The target is the DUS-like FMN-binding domain-containing protein from Streptococcus.

Target sequence: MGNPYLFNQINHYFETGELLPDLTFEDKMKIAYEHLKRLINLKGENVAVREFRGLAPHYLRGTSGAAKLRGAISQASTLAEIEALLQLDKA

Starting minibinder: SEAYEYLAEAYNAIPKMRILLKDFPKILAKFEKLEKKFKKKIAKIMKKRAKGKASEDKIDLMISEVVDNFEVELGKIFKAFIAAAKAANQ

Folding the sequences together gives this model.
Amino acid sequence: MGNPYLFNQINHYFETGELLPDLTFEDKMKIAYEHLKRLINLKGENVAVREFRGLAPHYLRGTSGAAKLRGAISQASTLAEIEALLQLDKA
Amino acid sequence: SEAYEYLAEAYNAIPKMRILLKDFPKILAKFEKLEKKFKKKIAKIMKKRAKGKASEDKIDLMISEVVDNFEVELGKIFKAFIAAAKAANQ
Repeated sequence: MGNPYLFNQINHYFETGELLPDLTFEDKMKIAYEHLKRLINLKGENVAVREFRGLAPHYLRGTSGAAKLRGAISQASTLAEIEALLQLDKA
Repeated sequence: SEAYEYLAEAYNAIPKMRILLKDFPKILAKFEKLEKKFKKKIAKIMKKRAKGKASEDKIDLMISEVVDNFEVELGKIFKAFIAAAKAANQ
């Protein structure tokens, strides 16, 4: 599943004239992780992780550190490796 | 399913974008081309579903991929609209 936040920005602007801020890099990574989890439920981890390599550029567009992270993701084989790269539950 | 909810969100945004873009005909034309391409791709997926040629899981993934691509291109159009609207208000 992709990022529905754009549709929220459009709806809010349509109703109020105010532009909601873009998602942070951390927010985008959380959304990407949830998408990967749904892919795993649909196709199993092996296929889902490979397809996620093709999806990651979508979530990483517009971020300055993205090329290095995208390179690391392109070599990942497991959910655990992706989780470590995304650093989502480090708190 | 989450794919159909995501699709519904895209469809709900379409008429709002058309209203927002009414005074920006070049941007509106780009949006209308994107909308037609999007709807054609969804219609092809629904035909495959109706014929039973793919599992529901595969259909959900196909829908999500089409909506993801639509969202990327729509984001470019929305940003162009915001810039044009700001210029018009100055």

Nothing here is measured in a lab: every structure and outcome is a computed prediction.

If we put tyrosine in place of the binder's Ala10, which rests against the target's Phe7, do we lose predicted affinity? Yes, it falls, so the starting design remains our template, the running best on which each round builds. The variant has no reliable pose, but a plausible reason is that a large ring cannot fit where alanine's methyl group sits.

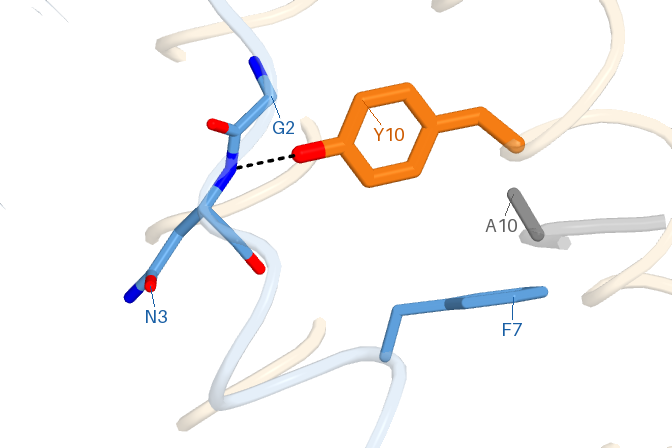
Tyrosine (orange) in place of the binder's Ala10 (gray), with target residues Gly2, Asn3 and Phe7 (blue). Throughout, dashed lines are the polar contacts of just the one model drawn; the description keeps to bonds found in a majority of the models.

Is predicted binding improved by histidine in place of Ala10 together with leucine in place of Phe78, whose ring meets the target's Leu6, Gln9, Ile10, Tyr13 and Leu19? No, this is a large regression, and the template stays. No trustworthy pose emerges. Crowding at position 10 and lost hydrophobic surface at 78 could each contribute.

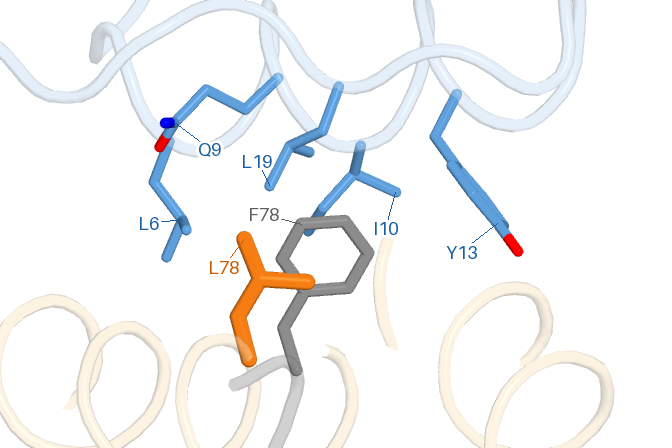
Leucine in place of Phe78, with target residues Leu6, Gln9, Ile10, Tyr13 and Leu19.

Any binding benefit from lysine in place of Ile82, a helix 3 residue lying against the target's Tyr13 and Leu19? None: it is a predicted liability, and is dropped. The new pose is uncertain, though a charged group probably suits these largely nonpolar neighbors poorly.

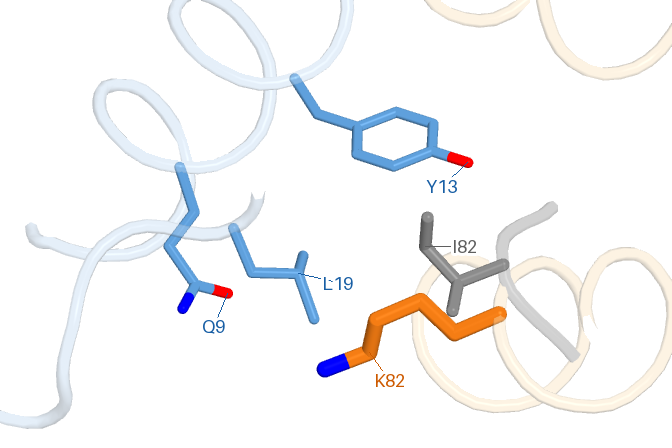
Lysine in place of Ile82, with target residues Gln9, Tyr13 and Leu19.

The binder's Glu2 touches the target's Met1 and forms a salt bridge with its Arg38, while the binder's Phe81 leans on the target's Tyr13. Is predicted binding better with proline in place of Glu2 and tryptophan in place of Phe81? No, worse, and neither is kept. Without a dependable pose, the missing charge and the bulkier ring both remain suspects.

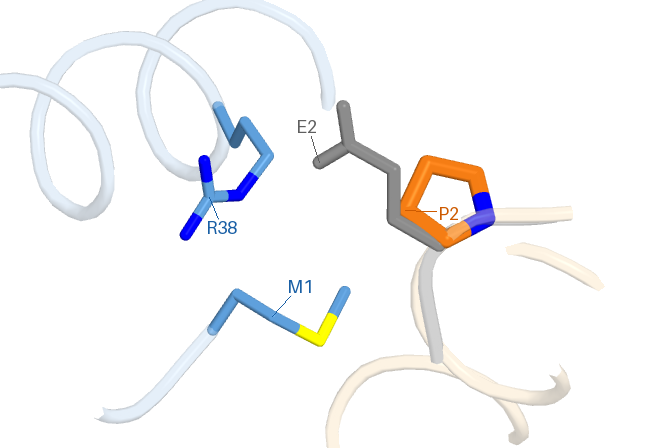
Proline in place of Glu2, laid onto the earlier pose, with target residues Met1 and Arg38.

On helix 3, Ser64 grazes the target's Met1 and Val67 contacts its Phe7. Do we lose predicted affinity with aspartate in place of Ser64 and isoleucine in place of Val67? No, it is roughly kept, and the template is unchanged. Asp64 makes a salt bridge and a backbone hydrogen bond with the target's Arg61, which also pairs with the binder's Asp68. Ile67 finds no lasting partner, so gains and losses may cancel.

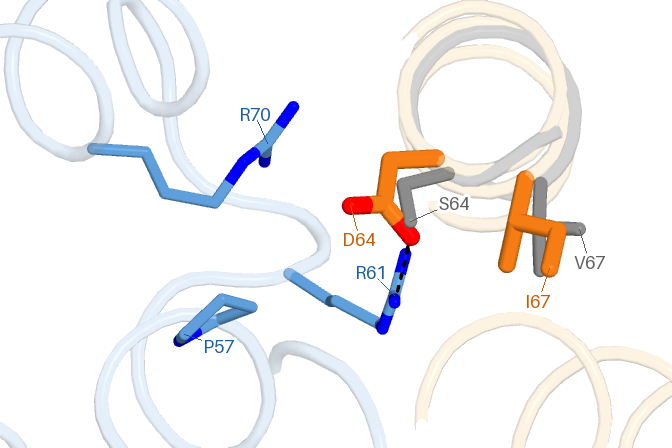
Aspartate in place of Ser64 and isoleucine in place of Val67, with the old binder laid onto the new pose near target residues Pro57, Arg61 and Arg70.

Does arginine in place of Leu20, which sits against the target's Tyr13 and Phe14, improve predicted binding? No, it is a regression, and leucine stays. The variant cannot be placed with confidence, but those two aromatic rings likely prefer a compact, oily partner to a long, charged one.

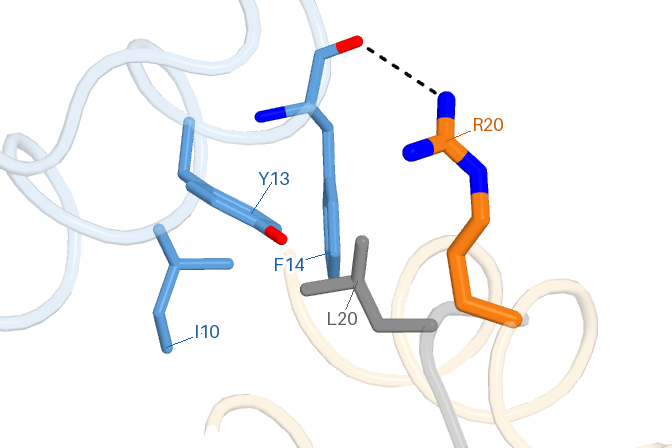
Arginine in place of Leu20, with target residues Ile10, Tyr13 and Phe14.

Any benefit from glutamine in place of Glu71, which lies on helix 3 against the target's Leu6 and Phe7? Yes, a large predicted benefit, and this becomes the template. Gln71 hydrogen-bonds to the backbone of the target's Asn3, Tyr5 and Leu6, and nestles against Pro4 through Phe7. Elsewhere, the binder's Leu61 gains contact with the target's Leu42, and its Glu65 with the target's Leu39 and Leu42.

Gln71 sits where a target helix begins, a place where backbone groups often lack partners. Glutamate can only accept hydrogen bonds, whereas glutamine can also donate them and is easier to bury because it has no charge. That probably explains the gain.

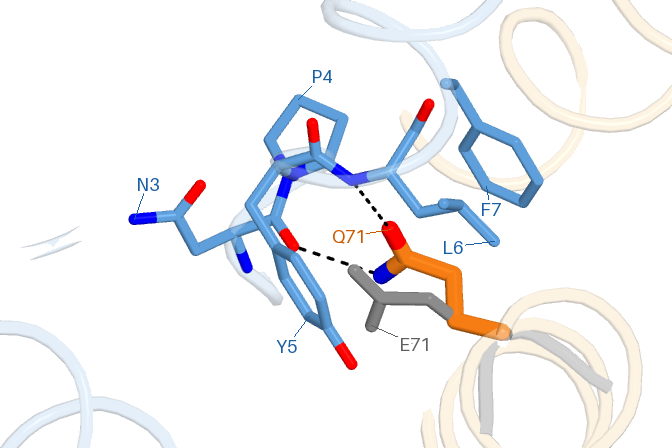
Glutamine in place of Glu71, with the old binder laid onto the new pose beside target residues Asn3 through Phe7.

The binder's Lys16 hydrogen-bonds to the target's Asn11 and touches its Phe14, while Val72 on helix 3 meets the target's Leu55, His58 and Tyr59. Is predicted binding better with leucine in place of Lys16 and tyrosine in place of Val72? No, far worse, and both are discarded. Leu16 keeps its neighbors but loses the hydrogen bond. The pose shifts, leaving Tyr72 against the target's Arg61. Tyrosine may be too big for valine's spot, though either mutation could be responsible.

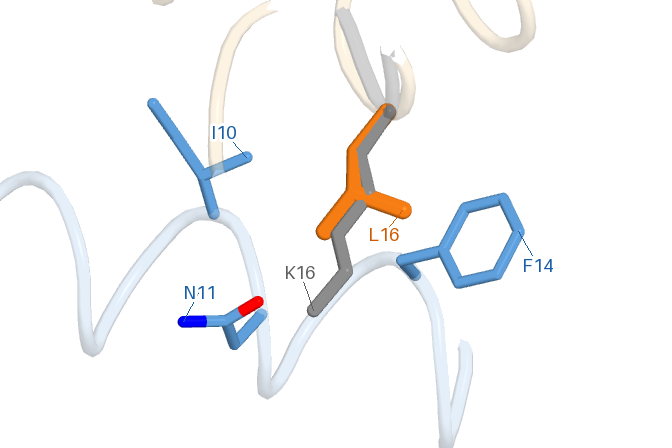
Leucine in place of Lys16, with the old binder laid onto the new pose beside target residues Ile10, Asn11 and Phe14.

If we put threonine in place of Gln71, which holds the target backbone at Asn3, Tyr5 and Leu6, do we lose predicted affinity? Yes, it falls sharply, so glutamine stays. Thr71 retains only the bond to Asn3 and contact with the target's Phe7, and helix 1 loses contacts too. Being neutral and polar is apparently not enough without glutamine's reach.

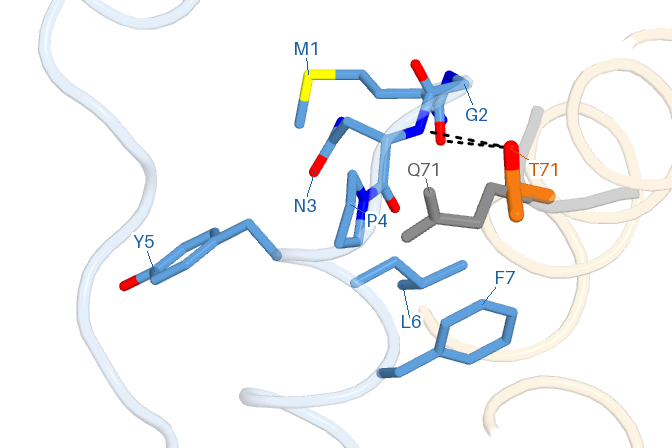
Threonine in place of Gln71, with target residues Met1 through Phe7.

The binder's Ile19 touches the target's Phe14, and its Val72 still meets the target's Leu55, His58 and Tyr59. Do leucine in place of Ile19 and isoleucine in place of Val72 improve predicted binding? Yes, and both enter the template. The new leucine stays on Phe14, and Ile72 rests on His58 and Tyr59. The binder's Glu65 is no longer near the like-charged target Glu51, although its Asn69 loses a hydrogen bond to the target's His35. A snugger fit or less repulsion may help, but this round alone cannot credit either mutation.

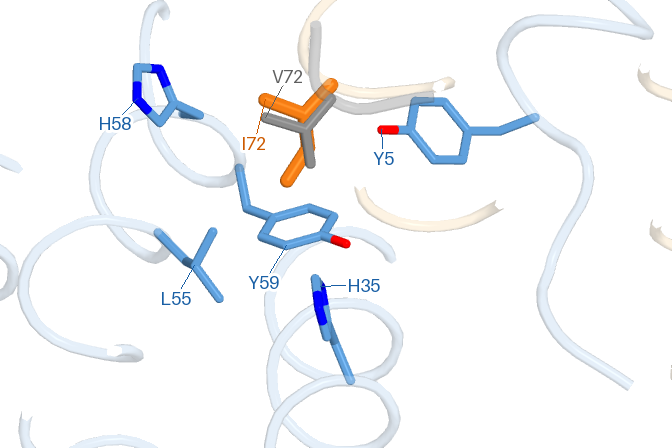
Isoleucine in place of Val72, with target residues Tyr5, His35, Leu55, His58 and Tyr59.

Any benefit from glutamate in place of Ser64, which now just brushes the target's Arg38? None: it is a serious predicted liability, and serine stays. Glu64 settles against the target's Met1 without forming a salt bridge to Arg38. The pose shifts, and the binder's Leu61 loses the target's Arg38 and Asn41. A long, charged side chain may not fit here in the template's pose.

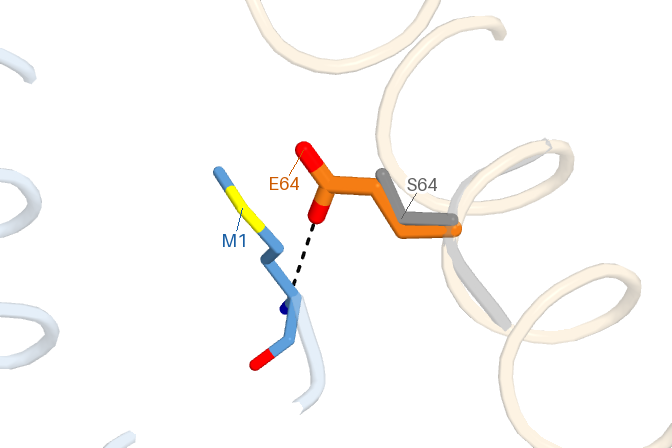
Glutamate in place of Ser64, with the old binder laid onto the new pose beside the target's Met1.

Is the binder predicted to bind better with glutamate in place of Ala50, a helix 2 residue with no consistent target contact? No, about the same, and the template stands. Glu50 does not engage the target either, which likely explains the result.

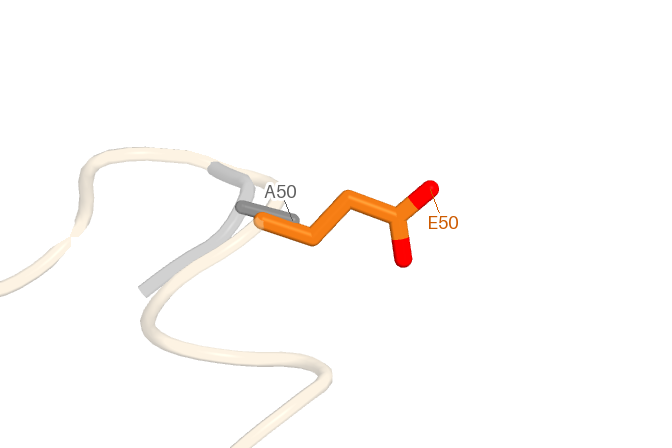
Glutamate in place of Ala50, with no target residue near enough to draw.

If we put isoleucine back in place of the binder's Leu19, beside the target's Phe14, do we lose predicted affinity? No, it is essentially kept, and leucine remains in the template. Ile19 touches the same ring, and the binder's Ala13 picks up the target's Ile10. Since this reversal matters so little, the earlier paired gain probably comes from Ile72.

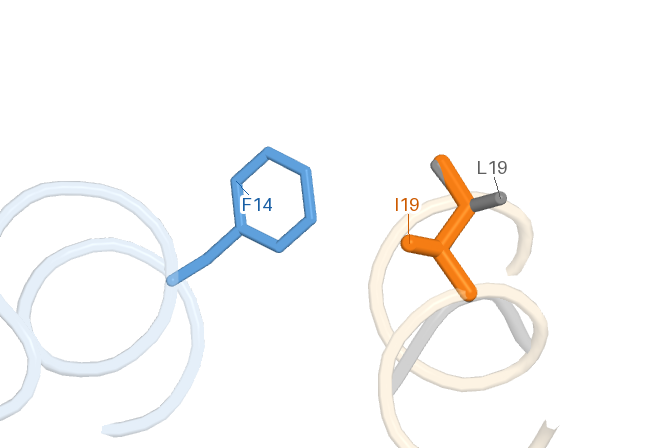
Isoleucine in place of the binder's Leu19, with the target's Phe14.

Does methionine in place of Glu2, which touches the target's Met1 and hydrogen-bonds to its backbone, represent an improvement? No, predicted binding is neither better nor worse, so glutamate stays. Met2 keeps the contact without the hydrogen bond, suggesting that this bond is dispensable.

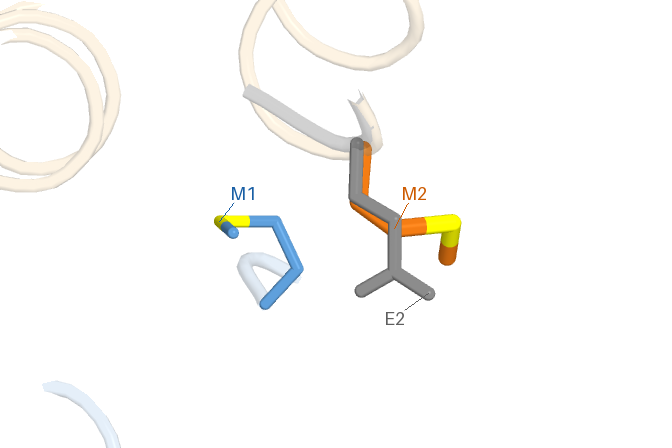
Methionine in place of Glu2, with the target's Met1.

Any benefit from isoleucine in place of Val67, against the target's Phe7, this time on its own? Yes, a predicted benefit, and it joins the template. Ile67 stays on Phe7, which the binder's Glu9 no longer touches, and the binder's Ser64 now presses on the target's Arg38. The extra carbon plausibly fills space beside the ring. The same mutation brings no gain alongside Asp64 in the starting design, so its value seems to depend on neighbors and pose.

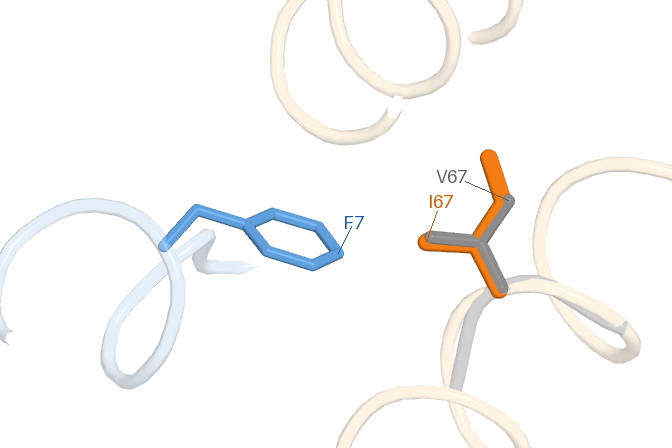
Isoleucine in place of Val67, with the target's Phe7.

On helix 1, Tyr6 covers the target's Met1, Gly2 and Pro4, while the binder's Asn12 only skims the target's Asn11. Is predicted binding better with serine in place of Tyr6 and glutamate in place of Asn12? No, far worse, and neither is kept. Ser6 hydrogen-bonds to the backbone of Met1, and Glu12 stays peripheral, but the binder's Gln71 loses its bonds to the target's Tyr5 and Leu6. The tyrosine ring may help seat this stretch of the target, though the added charge cannot be ruled out as a cause.

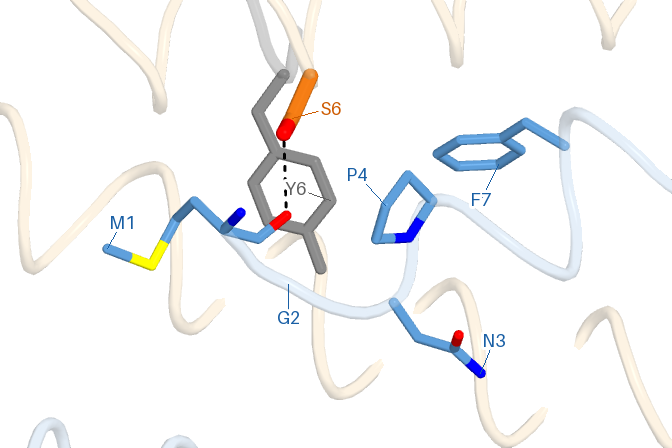
Serine in place of Tyr6, with target residues Met1 through Pro4 and Phe7.

If we put leucine in place of Asp68, which touches the target's His35 and forms a salt bridge with its Arg38, do we lose predicted affinity? Yes, a great deal, so aspartate stays. Leu68 still meets His35, but Arg38 now pairs with the binder's Glu2, and the binder's Ser64 and Glu65 lose contacts. The original salt bridge likely anchors this part of helix 3.

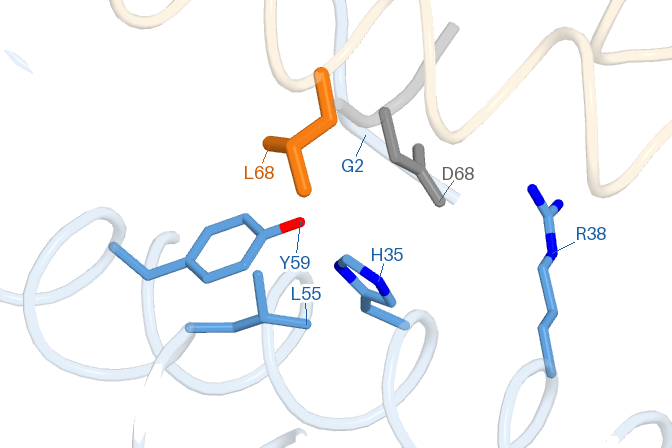
Leucine in place of Asp68, with target residues including His35 and Arg38.

The binder's Tyr6 lies over the target's Met1, Gly2 and Pro4, and its Met17 touches the target's Ile10. Do serine in place of Tyr6 and lysine in place of Met17 improve predicted binding? No, they bring a large regression, and the template stays. There is no reliable pose to inspect. Losing the ring, placing a charge against Ile10, or both could be the cause.

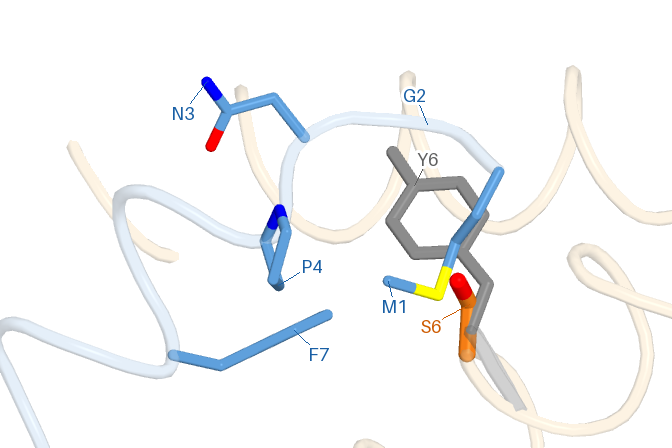
Serine in place of Tyr6, laid onto the earlier pose, with target residues Met1 through Pro4 and Phe7.

The best design overall carries leucine in place of Ile19, isoleucine in place of Val67, glutamine in place of Glu71 and isoleucine in place of Val72. It is predicted to bind far better than the start, with a confidently modelled interface.

Final sequence: SEAYEYLAEAYNAIPKMRLLLKDFPKILAKFEKLEKKFKKKIAKIMKKRAKGKASEDKIDLMISEVIDNFQIELGKIFKAFIAAAKAANQ

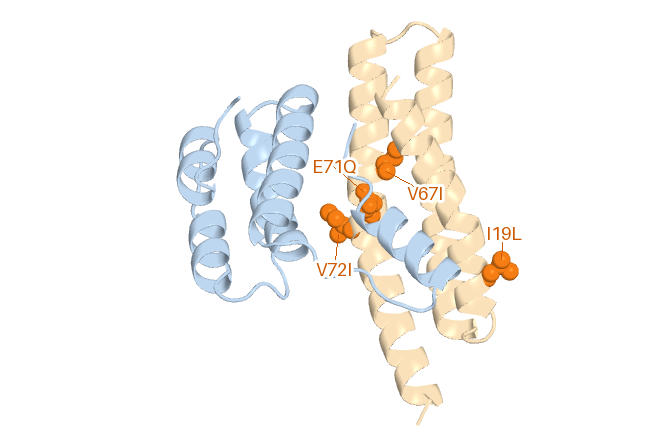
The final complex, with the target pale blue, the binder pale orange and the mutated side chains as orange spheres.

So what does this target want? Above all, the predictions favor glutamine at binder position 71, long enough to hydrogen-bond to the target backbone at Asn3, Tyr5 and Leu6. Around it, they favor aspartate at 68 to pair with the target's Arg38, isoleucine at 67 against its Phe7, and probably isoleucine at 72 against its His58 and Tyr59.

They also favor nonpolar cover for the target's Phe7, Ile10, Tyr13, Phe14 and Leu19, with the binder supplying a small Ala10 and hydrophobic Leu20 and Ile82. The binder's Tyr6, Lys16, Met17, Phe78 and Phe81 look worth keeping, though that evidence comes from paired mutations. There is some freedom at position 2 (glutamate or methionine), 19 (leucine or isoleucine) and 50 (alanine or glutamate).

The predictions argue against bulk at 10 and possibly 72, positive charge at 20 or 82, glutamate at 64, leucine at 68, and glutamate or threonine at 71.